The target is 50S ribosomal protein L35Ae from unclassified Euryarchaeota.

Target sequence: MATKERTGIIKSFRRGQHVVHDYVTIVEVEGDVDRAALVGARVDWKREDGFQIRGRVQSPHGNGRAVLVRWRKGFPPQGIGGRVTIRAE

Starting minibinder: PPPGEEEVEGGFTREDLDFWLENLRNWMEVNGYEKITEESIDKFVEILKEFMPEKDVEVLRRVFEKYL

Modelled complex:
């Protein structure tokens, strides 16, 4: 089997309350998954023109299927409601 | 090892810069640019302005300009 690759949906933005340069989003992960195992996973948002933004899973969020994803120096404001790819390791 | 010679101020690590340079090259390939030029950099930078503060865009532009 290939490396675990999952789809998520960006639900909402939160600007970093303590970090002006970083953005955090709530991402709902599709499927049954151990969200703790996703901490540190690479998260990619990609446009049709090849442009992409990369973030990392920071932590599980809430009791459902959501995780917090941190986008260090770029965030995809156009990506709300959009799909992302989450790659463990 | 200490920060590399190509570390850029503004909070970008070497890994960050490698990602953004790769991102530029991938975008160029899709959009028909064979080489990094002032034009390809300018177009890509306009996209970057939608996603990050202008100060960070300026850092990345300076990095990309090293490859002209």
């Amino acid at each position: 089997m290939a490396t675990k690759e999952r789809t998520g949906i960006i639900k909402s933005f939160r600007r970093g309350q303590h970090v002006v340069h970083d953005y955090v989003t709530i991402v709902e992960v599709e499927g049954d998954v151990d969200r703790a195992a996703l901490v540190g996973a690479r998260v990619d948002w990609k446009r049709e023109d090849g442009f992409q933004i990369r973030g990392r899973v920071q932590s599980p969020h809430g009791n459902g299927r959501a995780v917090l994803v941190r986008w260090r120096k770029g965030f995809p404001p156009q990506g709300i409601g959009g799909r992302v790819t989450i790659r463990a390791e | 090892p200490p920060p590399g010679e190509e570390e850029v101020e503004g909070g970008f690590t070497r890994e960050d810069l490698d990602f953004w340079l790769e991102n530029l090259r991938n975008w160029m390939e899709v959009n028909g640019y064979e080489k990094i030029t002032e034009e390809s950099i300018d177009k890509f930078v306009e996209i970057l302005k939608e996603f990050m503060p202008e100060k960070d865009v300026e850092v990345l532009r300076r990095v990309f300009e090293k490859y002209l």

All structures and binding effects here are computed, not measured.

## Round 1

The swaps are D16->W and N23->H in helix 1, plus P53->R in a loop. D16 salt-bridges target R72, N23 hydrogen-bonds to the backbone of target Q52, and P53 has no steady contact. This binder is predicted to engage far less tightly than its parent, the starting design. No reliable pose emerges, plausibly because two polar anchors change together.

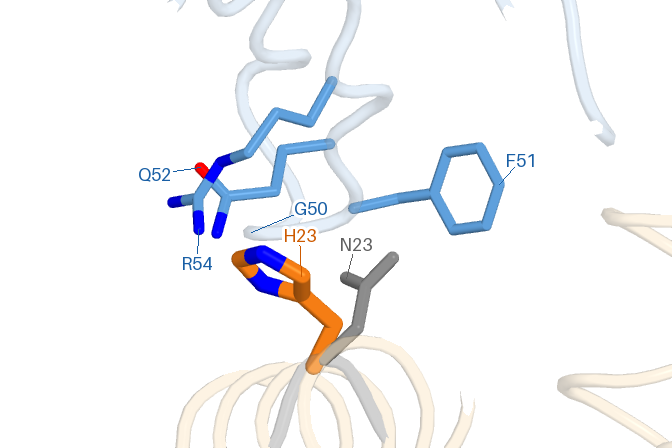
N23->H overlaid on the parent's pose near target F51 and Q52, with the old side chain gray, the new one orange and target residues blue. In every panel, a dashed line is a polar contact in that particular model; the text counts only contacts that most of the models share.

## Round 2

W27->L replaces a helix 1 hydrogen bond donor to target D49, and F51->L replaces a loop ring lying against target W45, F51, I53, P76 and Q78. Predicted binding heads sharply downward, with no convincing pose. Leucine cannot supply that bond and probably covers less of the hydrophobic patch.

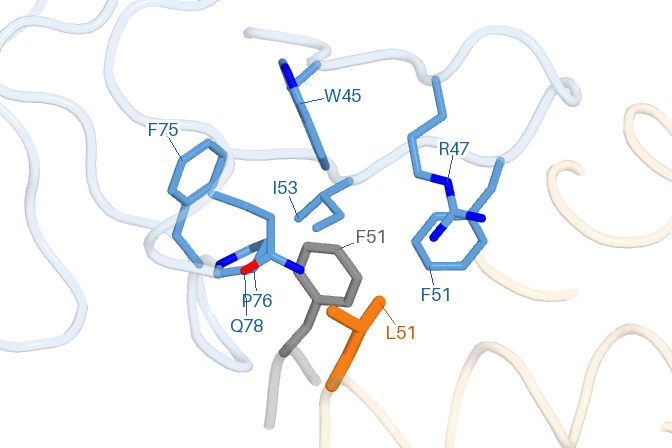
F51->L beside target W45, F51, I53 and P76.

## Round 3

W20->Q removes a helix 1 ring touching target F51 and I53, while E54->D shortens a helix 3 residue with no lasting contact. The outcome is a predicted gain, making this the parent. Neither new residue holds a contact, but binder N23, F51 and P53 now reach target F51, G74 and H21, respectively. Losing the bulky tryptophan may let its neighbors settle closer.

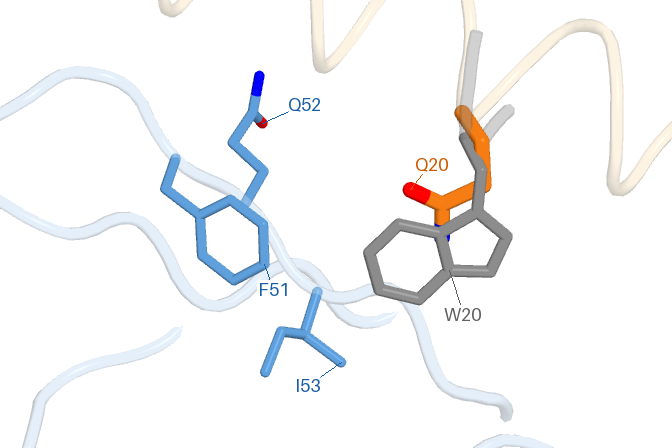
W20->Q near target F51, Q52 and I53.

## Round 4

D16->E lengthens the acid paired with target R72, and I47->L reshapes a helix 2 contact with target F51. The variant is expected to bind far less tightly than the parent and has no dependable pose. Both swaps are conservative, so geometry is the likely trouble.

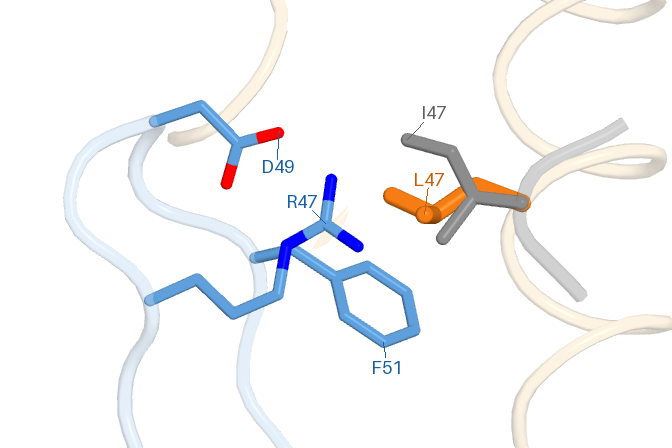
I47->L overlaid on the parent's pose near target R47 and F51.

## Round 5

This round combines G11->T, I47->L and F51->Y. The loop glycine makes a backbone hydrogen bond with target K73, I47 touches target F51, and binder F51 covers target F51, I53 and G74 through P76. Predicted binding moves upward, and all three swaps carry forward.

T11 adds hydrogen bonds with target R72 and K73, Y51 extends the ring's contacts to K73, and L47 still meets target F51. A better grip on K73 may outweigh losing binder W27's bond to target D49. Leucine is tolerated here, which casts suspicion on D16->E in round 4.

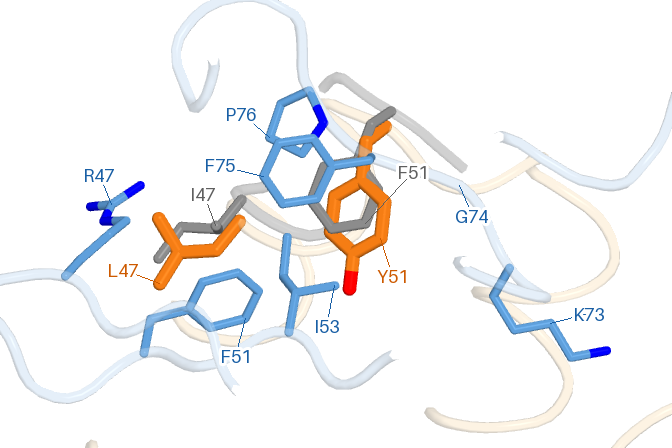
F51->Y and I47->L against target F51, I53, K73 and P76.

## Round 6

T11->G removes the threonine bonded to target R72 and K73, and D16->E again alters the salt bridge to R72. The result is a large predicted loss, without a credible pose. Earlier parents manage with glycine, so the longer acid is the stronger suspect.

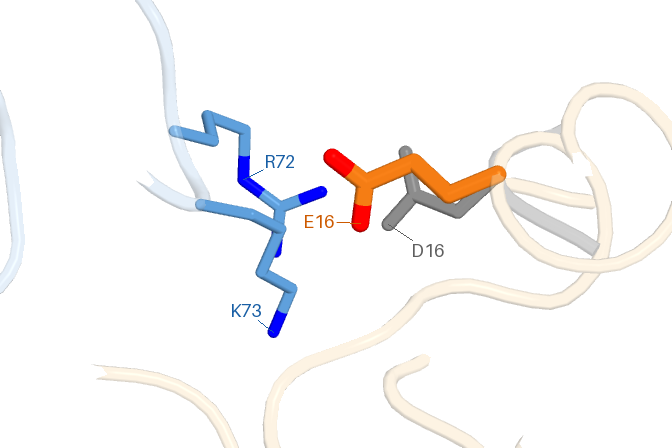
D16->E overlaid on the parent's pose beside target R72 and K73.

## Round 7

L48->A trims a helix 2 contact with target F51, and D56->E extends a helix 3 acid that only grazes target K73. This binder is predicted to engage about as tightly as the parent, which stays. A48 nearly loses its contact, while binder E56 and E7 form salt bridges to target K73 and R72. The added charge pairs may offset the lost packing.

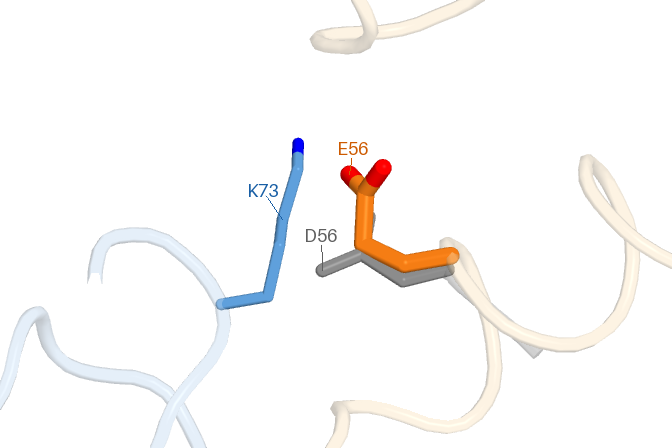
D56->E beside target K73.

## Round 8

L47->I restores isoleucine against target F51, and P53->A replaces a proline that just brushes target K73. Computed binding goes up, giving a new parent. I47 touches target R47 as well as F51, A53 rests on target H21, and binder W27 regains its bond to target D49. Either the branched side chain or a freer loop could be responsible.

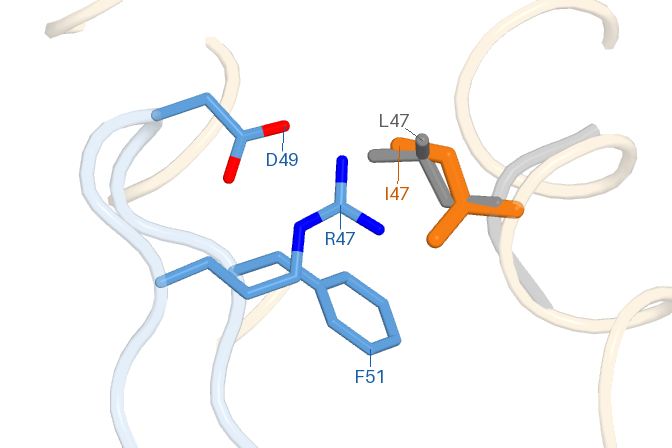
L47->I near target R47, D49 and F51.

## Round 9

Y51->E replaces the ring spanning target F51, I53 and K73 through P76, and M52->W enlarges its loop neighbor on K73. The outcome is a large predicted loss. W52 still touches K73, but E51 keeps only P76. A charged side chain is probably poor cover for this largely nonpolar surface.

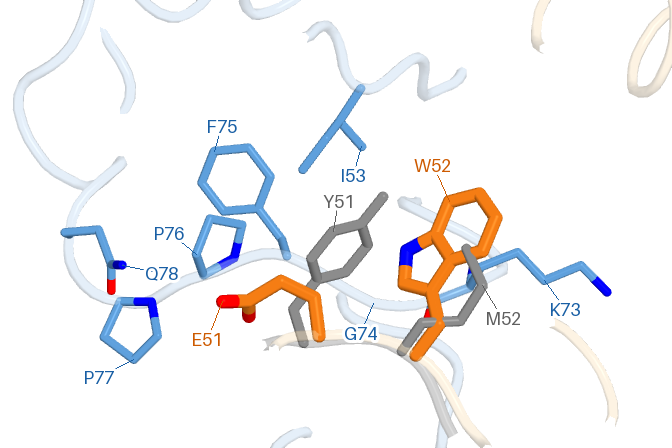
Y51->E and M52->W near target I53, K73 and P76.

## Round 10

In helix 2, F44->L shrinks a contact with target F51, and E50->A removes the salt bridge to target R47. The variant is modelled as binding far less tightly than the parent. L44 keeps its contact, A50 has none that lasts, and binder Y51 leaves target K73. The missing charge pair is a likely contributor.

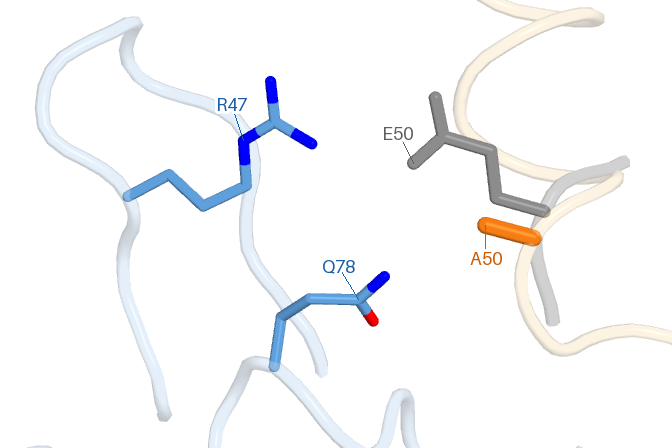
E50->A near target R47 and Q78.

## Round 11

D16->P replaces the partner of target R72, and D56->L replaces the acid skimming target K73. Predicted binding falls steeply, and no trustworthy pose remains. Two negative charges vanish beside basic residues, and proline may also distort helix 1.

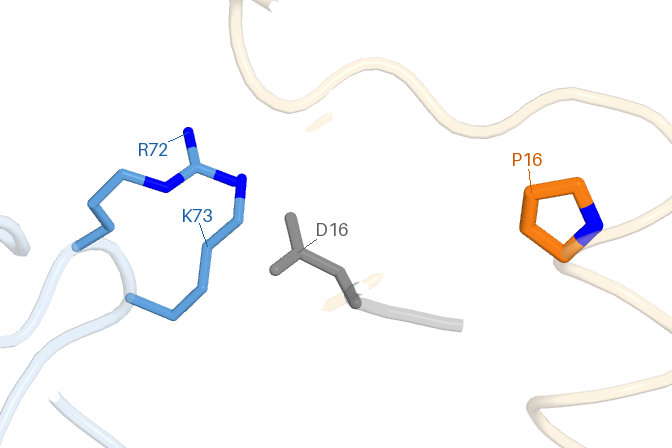
D16->P overlaid on the parent's pose near target R72 and K73.

## Round 12

F44->P and Y51->A remove two rings that touch target F51, with Y51 also covering target I53 and K73 through P76. The prediction is a large loss, with no settled pose. Alanine cannot span that patch, and proline likely disrupts helix 2.

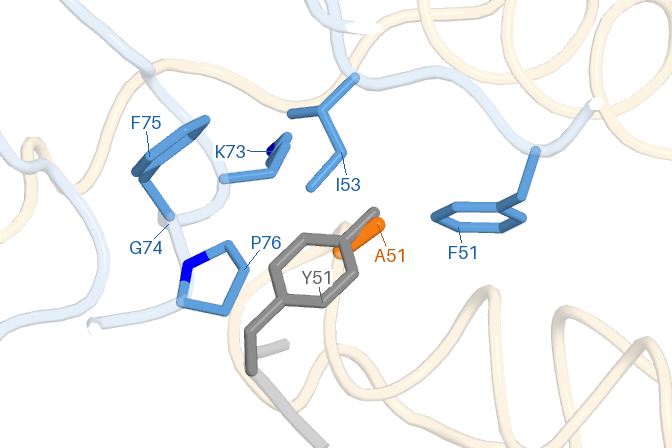
Y51->A overlaid on the parent's pose at target F51, I53 and P76.

## Round 13

T11->G removes the side chain bonded to target K73, while I47->L and L48->A alter two residues on target F51. This binder is predicted to engage far less tightly than the parent. The swapped positions still reach the target, but binder W27 loses its bond to target D49, E50 its bridge to target R47, and Y51 its contact with target K73. Each residue is tolerated in some earlier design, so context seems to matter.

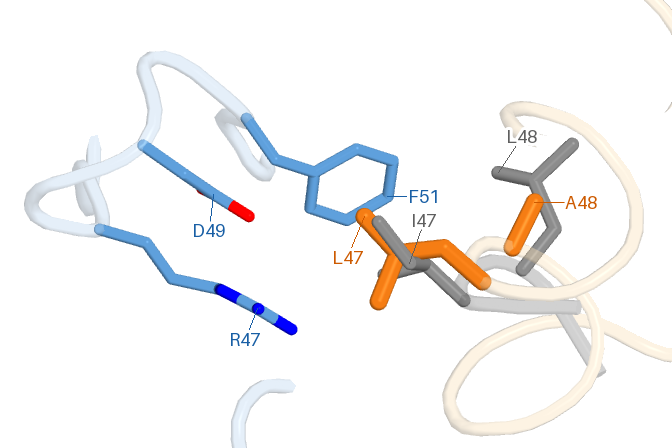
I47->L and L48->A beside target R47 and F51.

## Round 14

In helix 1, F19->Y adds a hydroxyl to the ring on target Q52, I53 and R54, and V30->T makes a contact with target D49 more polar. Predicted binding heads downward, though less steeply than in the preceding round. T30 keeps its contact, while Y19 bonds to target D44 and leaves Q52 and I53. The new bond may not repay the lost packing.

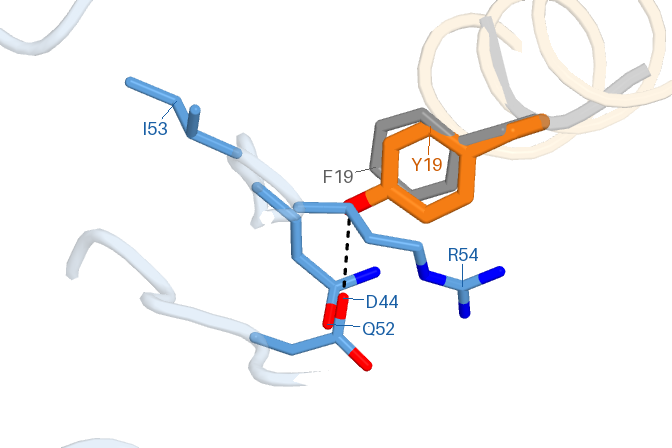
F19->Y among target D44, Q52, I53 and R54.

## Round 15

D16->L and E50->I replace the acids bridging target R72 and R47, and D56->E lengthens the one near target K73. The outcome is a large computed loss. L16 rests on K73, I50 and E56 make only glancing contacts, and binder Y51 leaves target K73 and G74. Hydrophobic side chains apparently cannot stand in for these salt bridges.

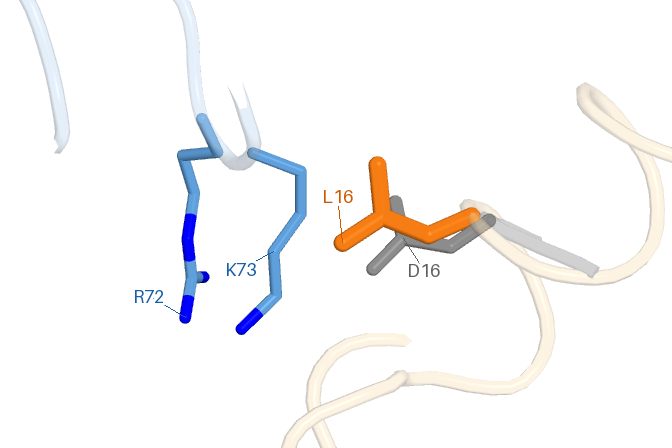
D16->L beside target R72 and K73.

## Round 16

T13->N in the loop and N26->I in helix 1 change residues that graze target R72 and Q52, while F44->N removes a ring from target F51. The variant is expected to bind far less tightly than the parent. The pose shifts, all three new residues make marginal contact, and binder E50 loses target R47. Polar N44 probably supports the hydrophobic cluster poorly.

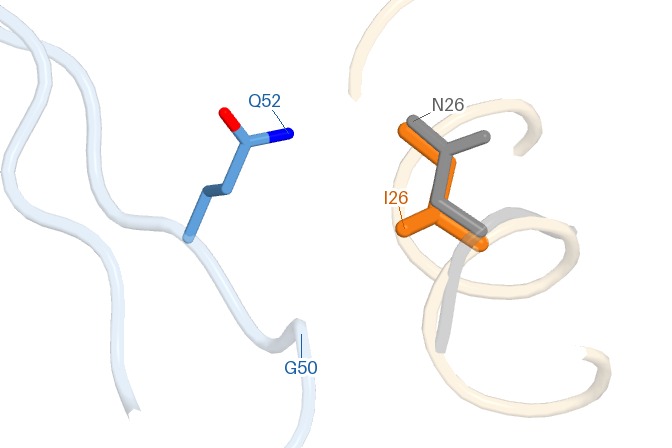
N26->I near target G50 and Q52.

## Round 17

F12->W and M52->W enlarge two loop residues touching target K73. Predicted binding drops sharply. Both keep that contact, and W52 adds target I53 and a bond to the K73 backbone. However, binder F19 loses target I53, E50 loses target R47, and Y51 loses K73, suggesting that the extra bulk displaces useful contacts.

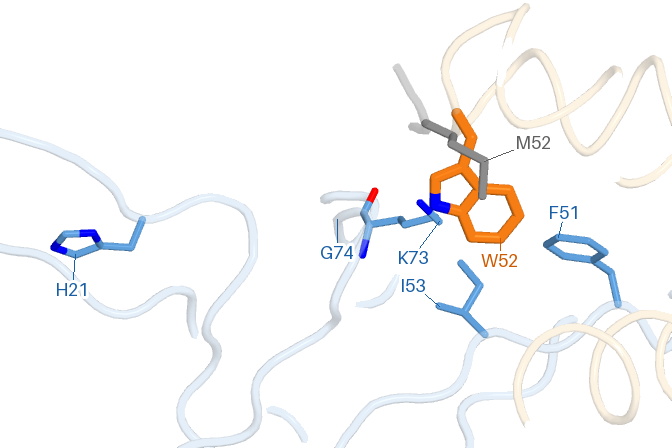
M52->W near target I53, K73 and G74.

## Round 18

N31->Q lengthens the helix 1 amide bonded to the backbone of target D49, and F44->R puts a charge against target F51. The outcome is a large predicted loss, and the pose is unresolved. Arginine likely suits the nonpolar cluster badly, and glutamine may overshoot its partner.

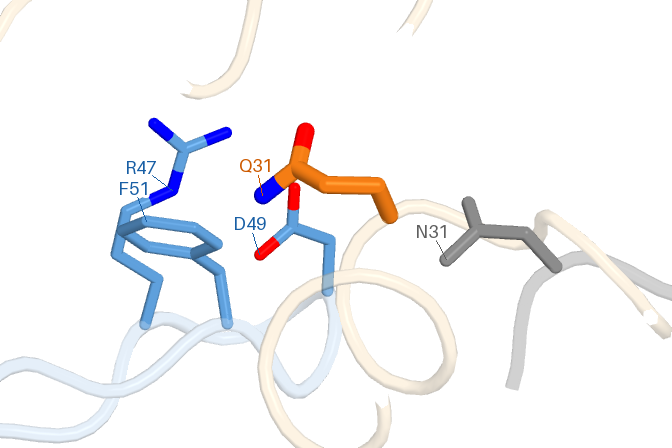
N31->Q overlaid on the parent's pose near target R47 and D49.

## Round 19

E50->Q neutralizes the partner of target R47, and D56->E extends the acid near target K73. This binder is predicted to engage far less tightly than the parent. Q50 hardly reaches R47, E56 holds no contact, and binder Y51 slips off target K73 and G74. Since D56->E is part of the neutral round 7, the lost charge at position 50 is the likelier cause.

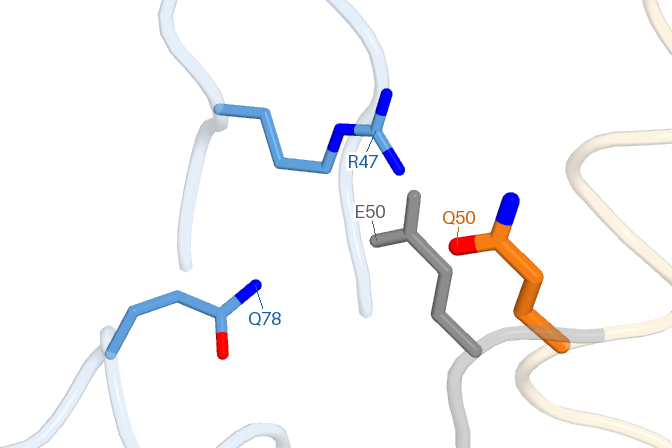
E50->Q near target R47 and Q78.

## What this target wants

The best design is the round 8 parent, carrying G11->T, W20->Q, F51->Y, P53->A and E54->D. It has a confidently modelled interface and is predicted to bind far better than the start.

Final sequence: PPPGEEEVEGTFTREDLDFQLENLRNWMEVNGYEKITEESIDKFVEILKEYMADKDVEVLRRVFEKYL

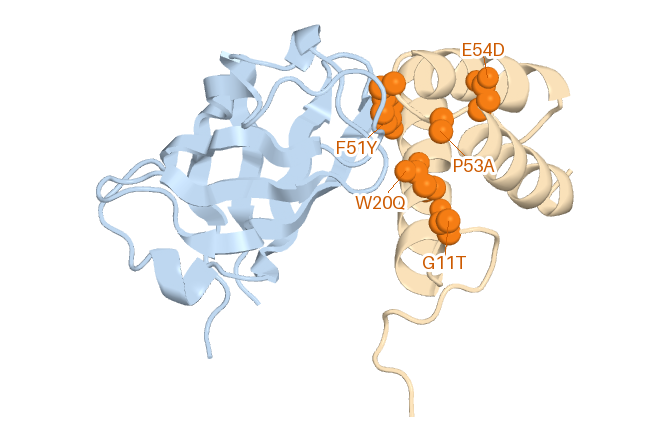
The final complex, with the target pale blue, the binder pale orange and side chains that differ from the start as orange spheres.

The predictions favor a hydrophobic center on target F51, built from binder F44, I47 and L48, with an aromatic Y51 stretching across to target K73 through P76. Binder F19 covers target Q52 through R54. Around these sit three acids, E15, D16 and E50, paired with target R56, R72 and R47, although E15 is never varied. Binder T11, N23, W27 and N31 supply hydrogen bonds to target K73, Q52 and D49.

The predictions disfavor replacing D16 or E50, even conservatively, losing the ring at 44 or 51, and putting tryptophan at 52. Every swap is tested in company, so these preferences are inferences from recurring patterns.